# Fitting a nanobody to a PAAR motif, one side chain at a time

A proline sits in a loop of our target, a PAAR motif protein, its nonpolar ring right beside an isoleucine. Around that pair lie short strands, a glycine-rich loop and several charged residues. This is the surface our nanobody faces.

Target sequence: MTVRAPFNPNRGGNQVVTPGAASASVTINPISKSVRLVNSGANICHVRIGTGGQTATTGDLPIRAGSEVILSKGEGEDTLAHISAAGTTLHIQPGQGGV

Starting nanobody: QVQLQESGGGLVQAGGSLRLSCAASGFTVSTYIMGWYRQAPGKEREFVAAINQDGIIGKADSVKGRFTISRDNAKNTVYLQMNSLKPEDTAVYYCAAFDYSGNHVFLYWGQGTQVTVSS

Backbone model:
Amino acid sequence: MTVRAPFNPNRGGNQVVTPGAASASVTINPISKSVRLVNSGANICHVRIGTGGQTATTGDLPIRAGSEVILSKGEGEDTLAHISAAGTTLHIQPGQGGV
Amino acid sequence: QVQLQESGGGLVQAGGSLRLSCAASGFTVSTYIMGWYRQAPGKEREFVAAINQDGIIGKADSVKGRFTISRDNAKNTVYLQMNSLKPEDTAVYYCAAFDYSGNHVFLYWGQGTQVTVSS
């Protein structure tokens, strides 16, 4: 019987960004295997995680206002791109587990 | 002022080995995430390996089993041991430091060292 491990945040490295109408990106923890994303603002945003230059579009993973998503990520994925047509606030927390 | 200085690059034949060094000043290497990235001409910079404050190591799939990252806290230096080198490992290798000490992550880069692997 396999049980999903709870999300275990890394010590430090928490970030807050403000996705806007143009795609922008931020450096994230390159060796964490999970990332917790919380959209604390009023509007939807979209994110793309990868290595190096990334551009987010509205076809990328949606994060609804007021919601939380925990994603697995590959080691070396050090960039999160974000976009939000109406603007919002996104919290980014690196860690392990929760997936 | 954070400074990172890479050394140890050069020309090596396929199957050979090379050790890169990254000497750091302005901070203690054990307090940041330290890493190596590489960039071949016409390609995006790509992750190679990193070591965090607790000694946990991450590596790109393409270098697992061949490259090893380590640090020497007494010398404030991070190493990349590269074994079984292939022509596709040819790139400029950059040392990177991820400062997670505040509310924002800051990323510092060295100037790079060229590694050329001939077939």
């Amino acid at each position: 019987m396999t049980v999903r491990a709870p999300f275990n945040p890394n010590r430090g490295g928490n970030q807050v960004v403000t996705p806007g109408a143009a795609s922008a990106s931020v450096t994230i923890n390159p060796i964490s295997k999970s990332v917790r994303l919380v959209n604390s603002g009023a509007n939807i945003c979209h994110v793309r995680i990868g290595t190096g230059g990334q551009t987010a579009t509205t076809g990328d993973l949606p994060i609804r206002a007021g919601s939380e998503v925990i994603l697995s990520k590959g080691e070396g994925e050090d960039t999160l791109a974000h976009i939000s047509a109406a603007g919002t606030t996104l919290h980014i927390q690196p860690g392990q587990g929760g997936v | 002022q954070v400074q990172l200085q890479e050394s140890g690059g050069g020309l090596v034949q396929a199957g050979g080995s090379l050790r890169l060094s990254c000497a750091a000043s302005g901070f203690t290497v054990s307090t940041y995430i330290m890493g190596w990235y590489r960039q071949a001409p016409g390609k995006e910079r790509e992750f190679v390996a990193a070591i965090n404050q607790d000694g946990i190591i991450g590596k790109a799939d393409s270098v697992k089993g061949r490259f090893t990252i380590s640090r020497d806290n007494a010398k404030n230096t991070v190493y990349l041991q590269m074994n079984s080198l292939k022509p596709e490992d040819t790139a400029v290798y950059y040392c990177a430091a991820f400062d997670y000490s505040g509310n924002h992550v800051f990323l510092y880069w060295g100037q790079g060292t060229q590694v050329t692997v001939s077939s």

All structures and outcomes here are computed predictions, not measurements, and real binding may differ.

At the start, the nanobody's I33 and F98 meet that proline, target P30, while its F47 and N52 lie against target I31. Its D54 and K64 form salt bridges with target R11 and E75, respectively. Each candidate makes one mutation in the current lead, the best design so far, and is compared with it.

## CDR2 and CDR3 around the proline loop

Does the G58K candidate retain less affinity for the target than the current lead? Prediction: yes, it retains less.

Glycine 58, in CDR2, only grazes target I31 and E75. Lysine leans on I31, as does the nanobody's I33 now, but its positive charge lands near target K33. The nanobody's D61 also ends up close to target E75, another pairing of like charges. Repulsion may contribute, and a long side chain may simply fit poorly where glycine had none.

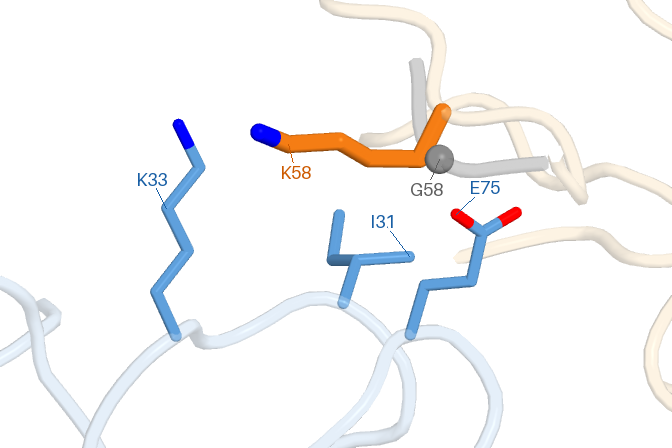
G58K with target I31, K33 and E75, showing the old residue in gray, the new one in orange and the target's residues in blue. In every panel, a dashed line is a polar contact in that particular model; the text counts only contacts that most of the models share.

If the I57V candidate were made, would it lose grip on the target? Prediction: no, its grip stays about the same.

This CDR2 residue has only glancing contact with target E75, whether isoleucine or valine. The carbon removed seems to do little for the interface.

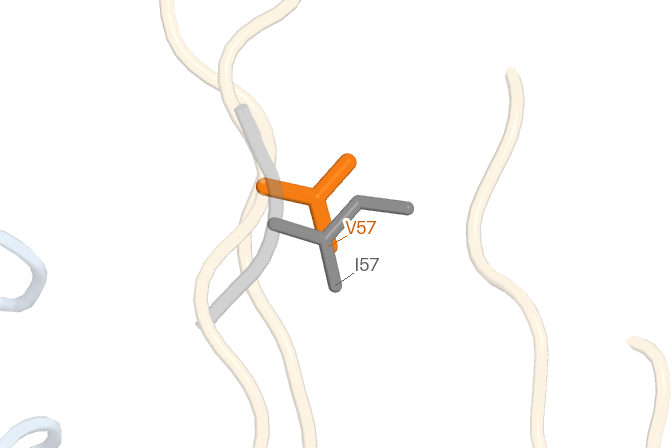
I57V, with no target residue close enough to be drawn.

Would swapping the current lead for A50F improve our hit? Prediction: no, a large setback.

Alanine 50, in CDR2, just brushes target I31. With phenylalanine there, the nanobody cannot be placed reliably on the target, so there are no new contacts to read. A plausible inference is that the ring needs more room than this spot offers.

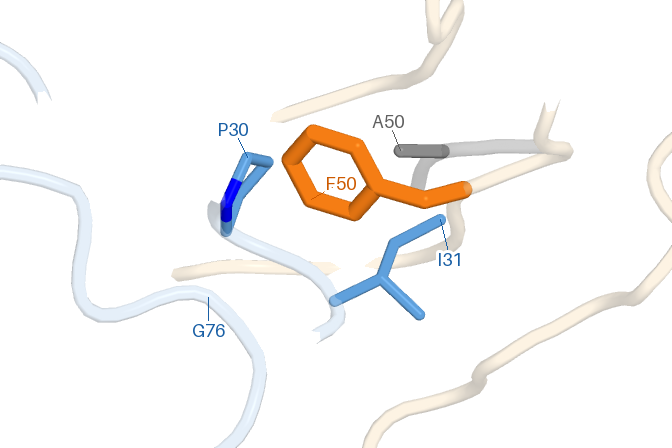
A50F with target P30, I31 and G76.

What does N103S do to the strength of the complex? Prediction: nothing notable.

This CDR3 asparagine skims target N14 and Q15, and the shorter serine makes no lasting contact. Such light touches appear to be dispensable in this design.

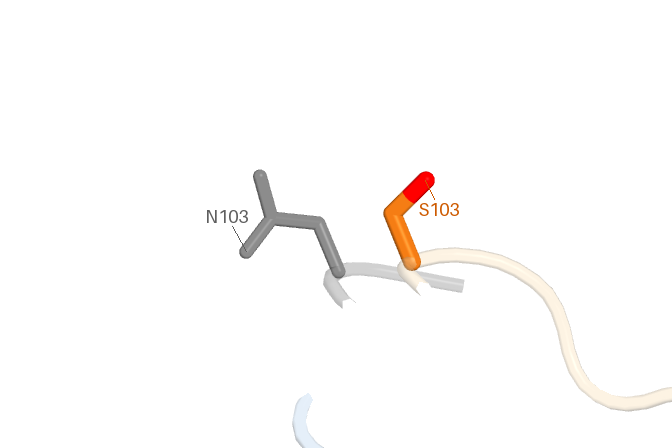
N103S, with no target residue near enough to show.

Relative to the current lead, would F98T raise or lower binding? Prediction: lower it, and by a lot.

Phenylalanine 98, in CDR3, rests against target T27 and P30. With threonine, no dependable arrangement of the complex emerges. Aromatic rings pair well with proline, and a small, polar side chain probably cannot replace that broad surface.

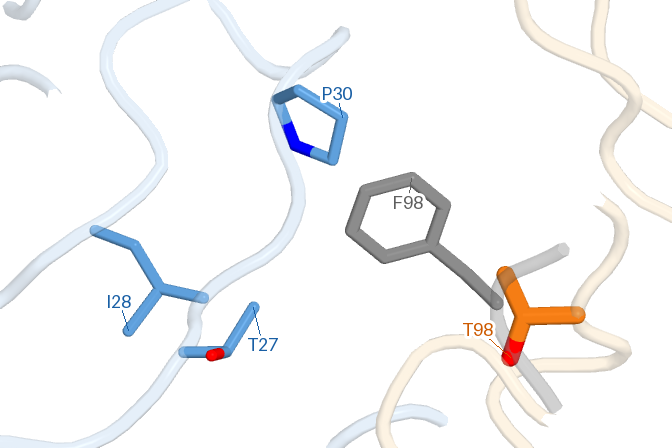
F98T with target T27, I28 and P30.

Does the D54E candidate retain less affinity than the current lead? Prediction: no, it retains about the same.

Aspartate and glutamate at this CDR2 position both form a salt bridge with target R11. Arginine is long and flexible, which may let it accommodate either acid.

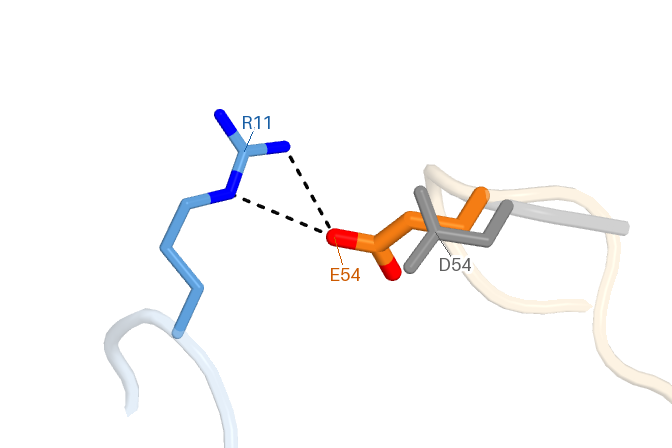
D54E with target R11.

If the A50V candidate were made, would it lose grip? Prediction: yes, its grip would loosen sharply.

Valine adds just two carbons, yet alanine's light contact with target I31 again gives way to a complex with no trustworthy geometry. Since a modest branch and a large ring both fare badly, position 50 looks tightly limited in space.

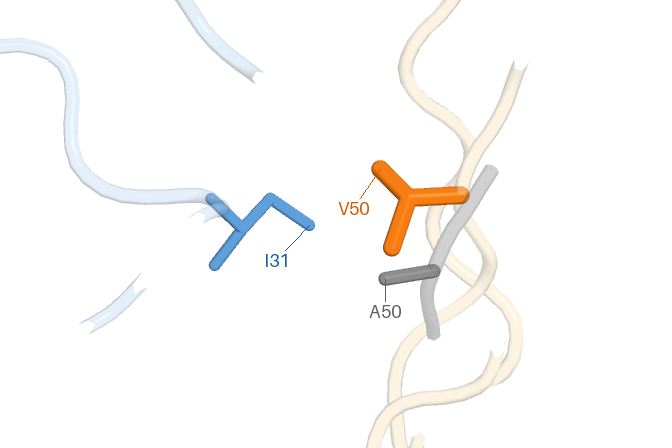
A50V with target I31.

## The acidic edge at target E75 and D78

Would trading the current lead for L107R improve our hit? Prediction: no, it's a lateral change.

Leucine 107, in CDR3, is in faint contact with target T27. Arginine lies along target D78, forms a salt bridge with it and hydrogen-bonds to target T79. The nanobody's Y37 also gains contact with target T51 and a hydrogen bond to the backbone of target G76. These additions look favorable and don't explain the flat result. The lead keeps its leucine.

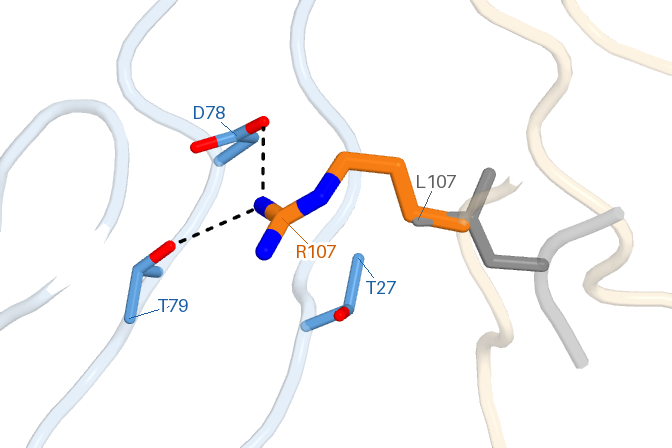
L107R with target T27, D78 and T79.

What does K59N do to the strength of the complex? Prediction: little either way.

Despite their opposite charges, this CDR2 lysine hardly meets target E75. With asparagine, the residue hydrogen-bonds to E75 through its own backbone, so neither side chain appears to matter much. The starting design remains the lead.

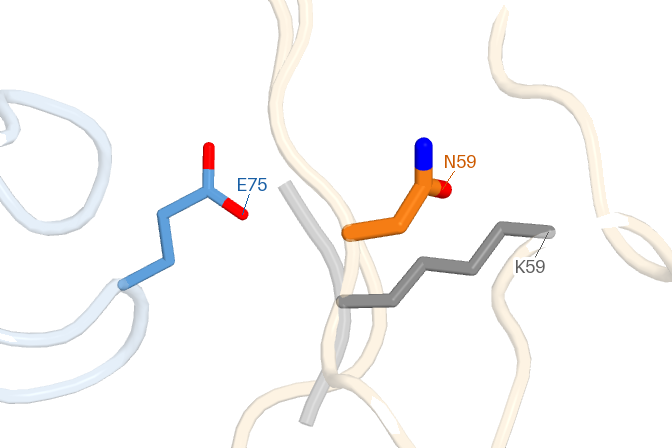
K59N with target E75.

## From the proline loop to the glycine-rich loop

Would I33M be expected to raise or lower binding relative to the current lead? Prediction: raise it, most likely.

Isoleucine 33, in CDR1, contacts only target P30, whereas methionine stretches across N29, P30 and I31. Isoleucine branches right beside the backbone, and a nonpolar chain without that branch may settle more easily against this loop. The gain comes even though the nanobody's F47 loses contact with target E75 and its F98 with target T27. I33M is carried forward.

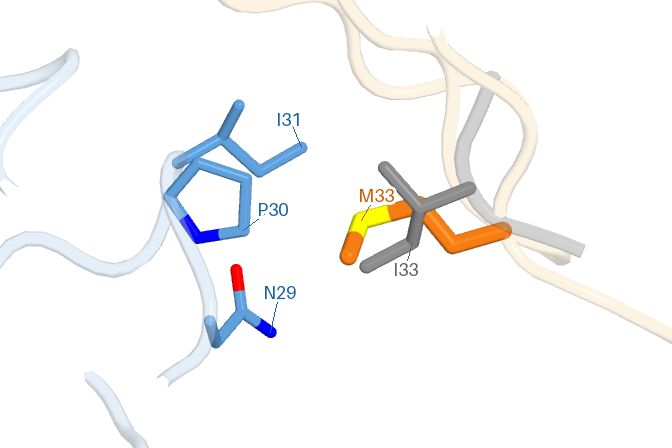
I33M with target N29, P30 and I31.

Does the Q53W candidate hold less affinity than the current lead? Prediction: yes, it holds less.

Glutamine 53, in CDR2, has no consistent partner on the target. Tryptophan lies against target R11 and G12 and hydrogen-bonds to the R11 backbone, but the neighboring nanobody residue N52 loses its contact with target I31. The bulky ring may win its contacts by pulling CDR2 out of a better position.

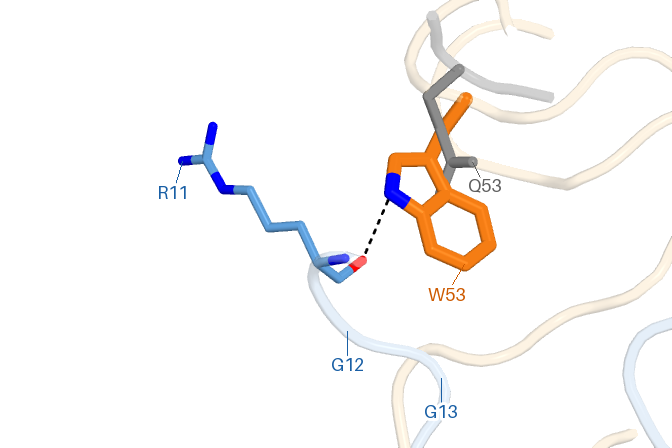
Q53W with target R11, G12 and G13.

If the Y100F candidate were made, would it lose grip on the target? Prediction: no, its grip would tighten.

In the current lead, tyrosine 100 of CDR3 sits against target G13. Without the hydroxyl, the ring reaches target G12, G13 and N29, and the nanobody's V105 also meets G13. Glycines leave their backbone open to a flat ring, and phenylalanine may nestle closer with no polar tip to accommodate. The lead becomes I33M+Y100F.

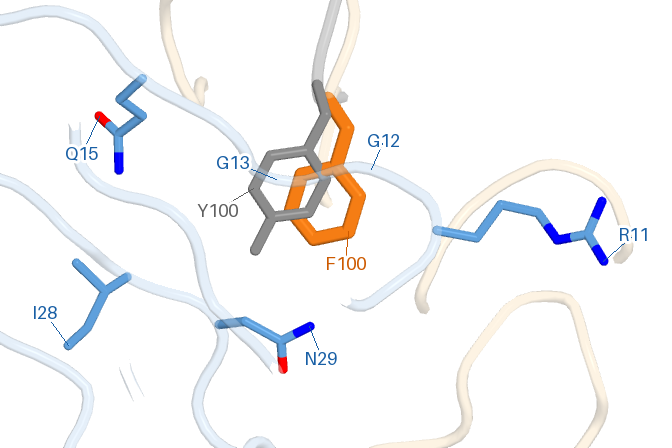
Y100F with nearby target residues, including G12, G13 and N29.

## The target's strands and the loops beside them

Would adding L107R to this lead improve our hit? Prediction: yes, an improvement.

Here leucine 107 already rests on target T27. Arginine preserves that contact and adds a salt bridge to target D78. Elsewhere in CDR3, F98 regains target T27, and H104 gains a hydrogen bond to target Q15 and contact with target V26, while N103 gives up some contact with target V16.

The same mutation is neutral in the starting design, so its value seems to depend on context, perhaps on whether arginine can reach T27 and D78 at once. The lead is now I33M+Y100F+L107R.

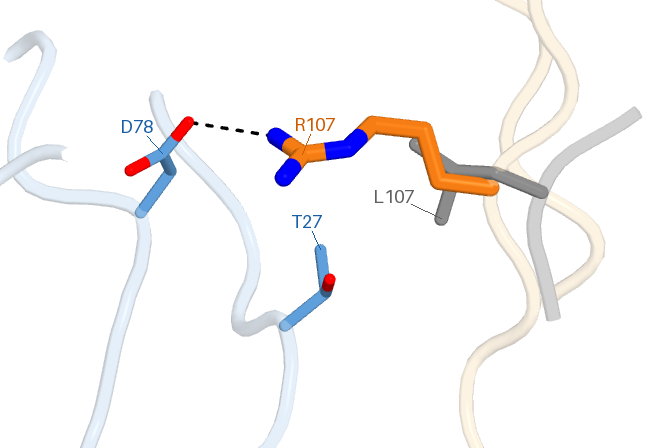
L107R with target T27 and D78.

What does I56D do to the strength of the complex? Prediction: nothing of note.

Both residues merely graze target I31 from CDR2. The nanobody's N52 recovers contact with I31, while its H104 loses the hydrogen bond to target Q15. Tolerance of a switch from nonpolar to charged suggests that this side chain faces mostly solvent. The lead is unchanged.

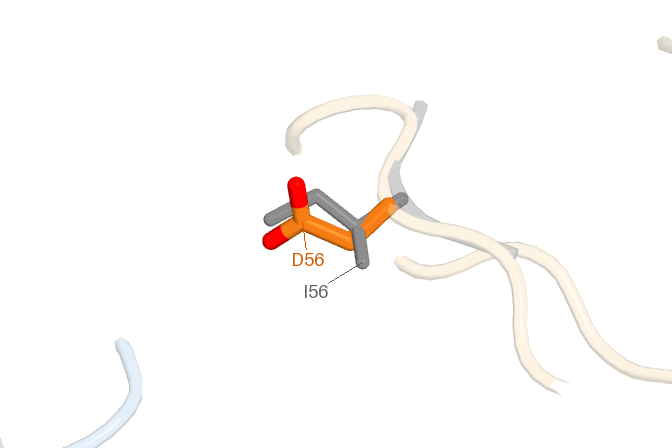
I56D, with no target residue within drawing range.

Relative to the current lead, would M33L raise or lower binding? Prediction: neither, it would likely leave binding unchanged.

Leucine keeps methionine's contacts with target P30 and I31 but lets go of N29. This suggests that their advantage over isoleucine lies in the fit against P30 and I31, with N29 being optional. Methionine stays in the lead.

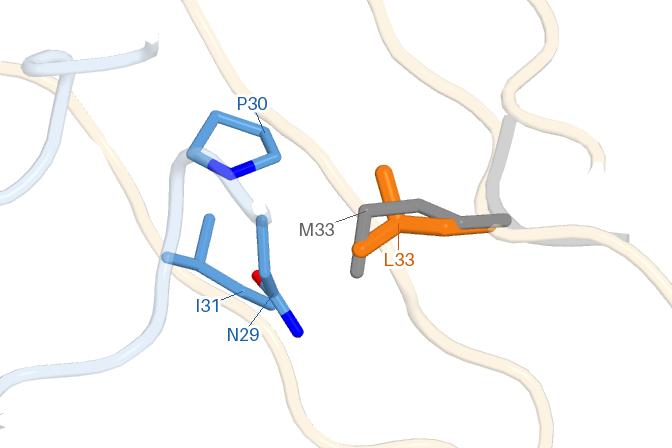
M33L with target N29, P30 and I31.

Does the G58R candidate retain less affinity than the current lead? Prediction: yes, far less.

Where glycine scarcely reaches target I31 and E75, arginine presses on both and forms a salt bridge with E75. The nanobody's M33 loses target N29, but that hardly explains so large a drop. With lysine also unfavorable here, the likelier reading is that CDR2 needs glycine's small size or backbone freedom more than an extra salt bridge.

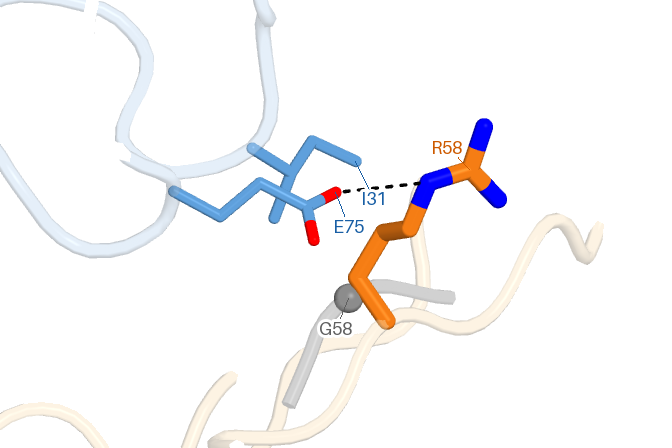
G58R with target I31 and E75.

Would the V105L candidate lose grip on the target? Prediction: yes, its grip would loosen.

Valine 105, in CDR3, fits against target G13, Q15 and T27, and its backbone hydrogen-bonds to Q15. Leucine keeps all of this except G13, but the effects spread. The nanobody's F98 loses target T27, and its H104 loses target Q15 and V26.

New hydrogen bonds run from nanobody E44 to the backbone of target G53 and from nanobody R107 to target T27, and nanobody N103 settles against target V16. These apparently do not compensate. The longer side chain may nudge CDR3 out of its seat.

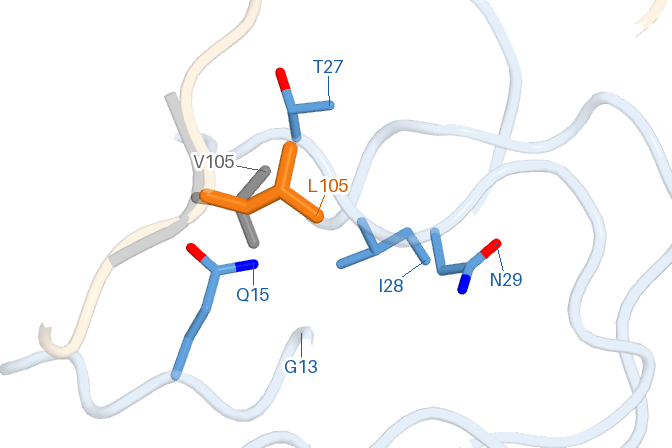
V105L with nearby target residues, including G13, Q15 and T27.

Would swapping the current lead for R107S improve our hit? Prediction: no, a major setback.

Serine loses arginine's salt bridge with target D78 and keeps only a trace of its contact with target T27. The nanobody's F47 picks up target E75, but CDR3 frays: F100 loses target G12, N103 loses its backbone hydrogen bond with target V16, and H104 loses its bond to target Q15. Since leucine also lacks the charge, the size of this drop suggests that side-chain length helps brace the loop too.

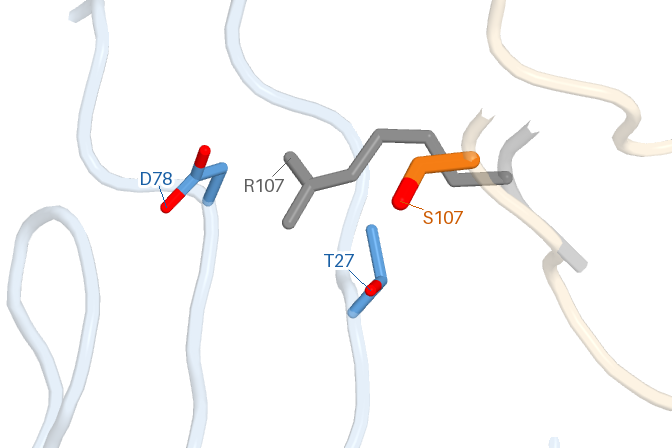
R107S with target T27 and D78.

## The whole interface

The best design overall is I33M+Y100F+L107R. It is predicted to bind far better than the start, and its interface is modelled with confidence.

Final nanobody: QVQLQESGGGLVQAGGSLRLSCAASGFTVSTYMMGWYRQAPGKEREFVAAINQDGIIGKADSVKGRFTISRDNAKNTVYLQMNSLKPEDTAVYYCAAFDFSGNHVFRYWGQGTQVTVSS

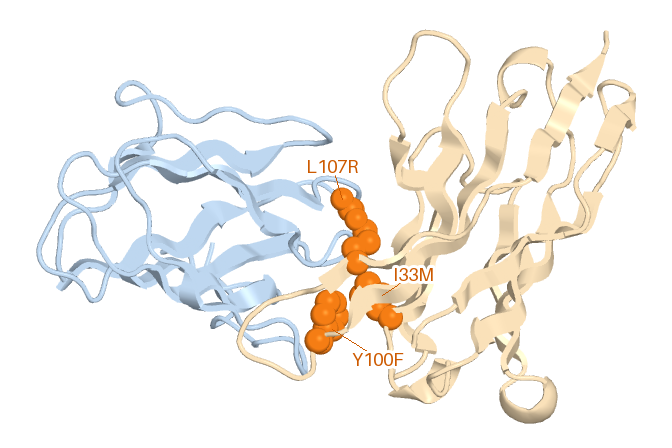
The final complex, with the target in pale blue, the nanobody in pale orange and the side chains changed by I33M+Y100F+L107R as orange spheres.

What does this target want from a binder? The predictions favor nonpolar cover for target P30 and I31, supplied by methionine or leucine at nanobody position 33, phenylalanine at 98 and the framework's F47, which is not varied here. Near the target's glycine-rich loop, they prefer phenylalanine to tyrosine at nanobody position 100 and valine to leucine at 105, with the CDR3 backbone hydrogen-bonded to target Q15 and V16.

Around that core, the favored design matches charges. Either acid at nanobody position 54 pairs with target R11, and nanobody K64 pairs with target E75. With M33 and F100 in place, arginine is preferred at 107, where it spans target T27 and D78. Nanobody positions 56, 57, 59 and 103 tolerate the mutations tried.

The predictions argue against small polar residues at nanobody positions 98 and 107, tryptophan at 53, and added bulk at A50 or G58. Where a small residue makes little contact, there may still be no room for a larger one, even one that brings a salt bridge.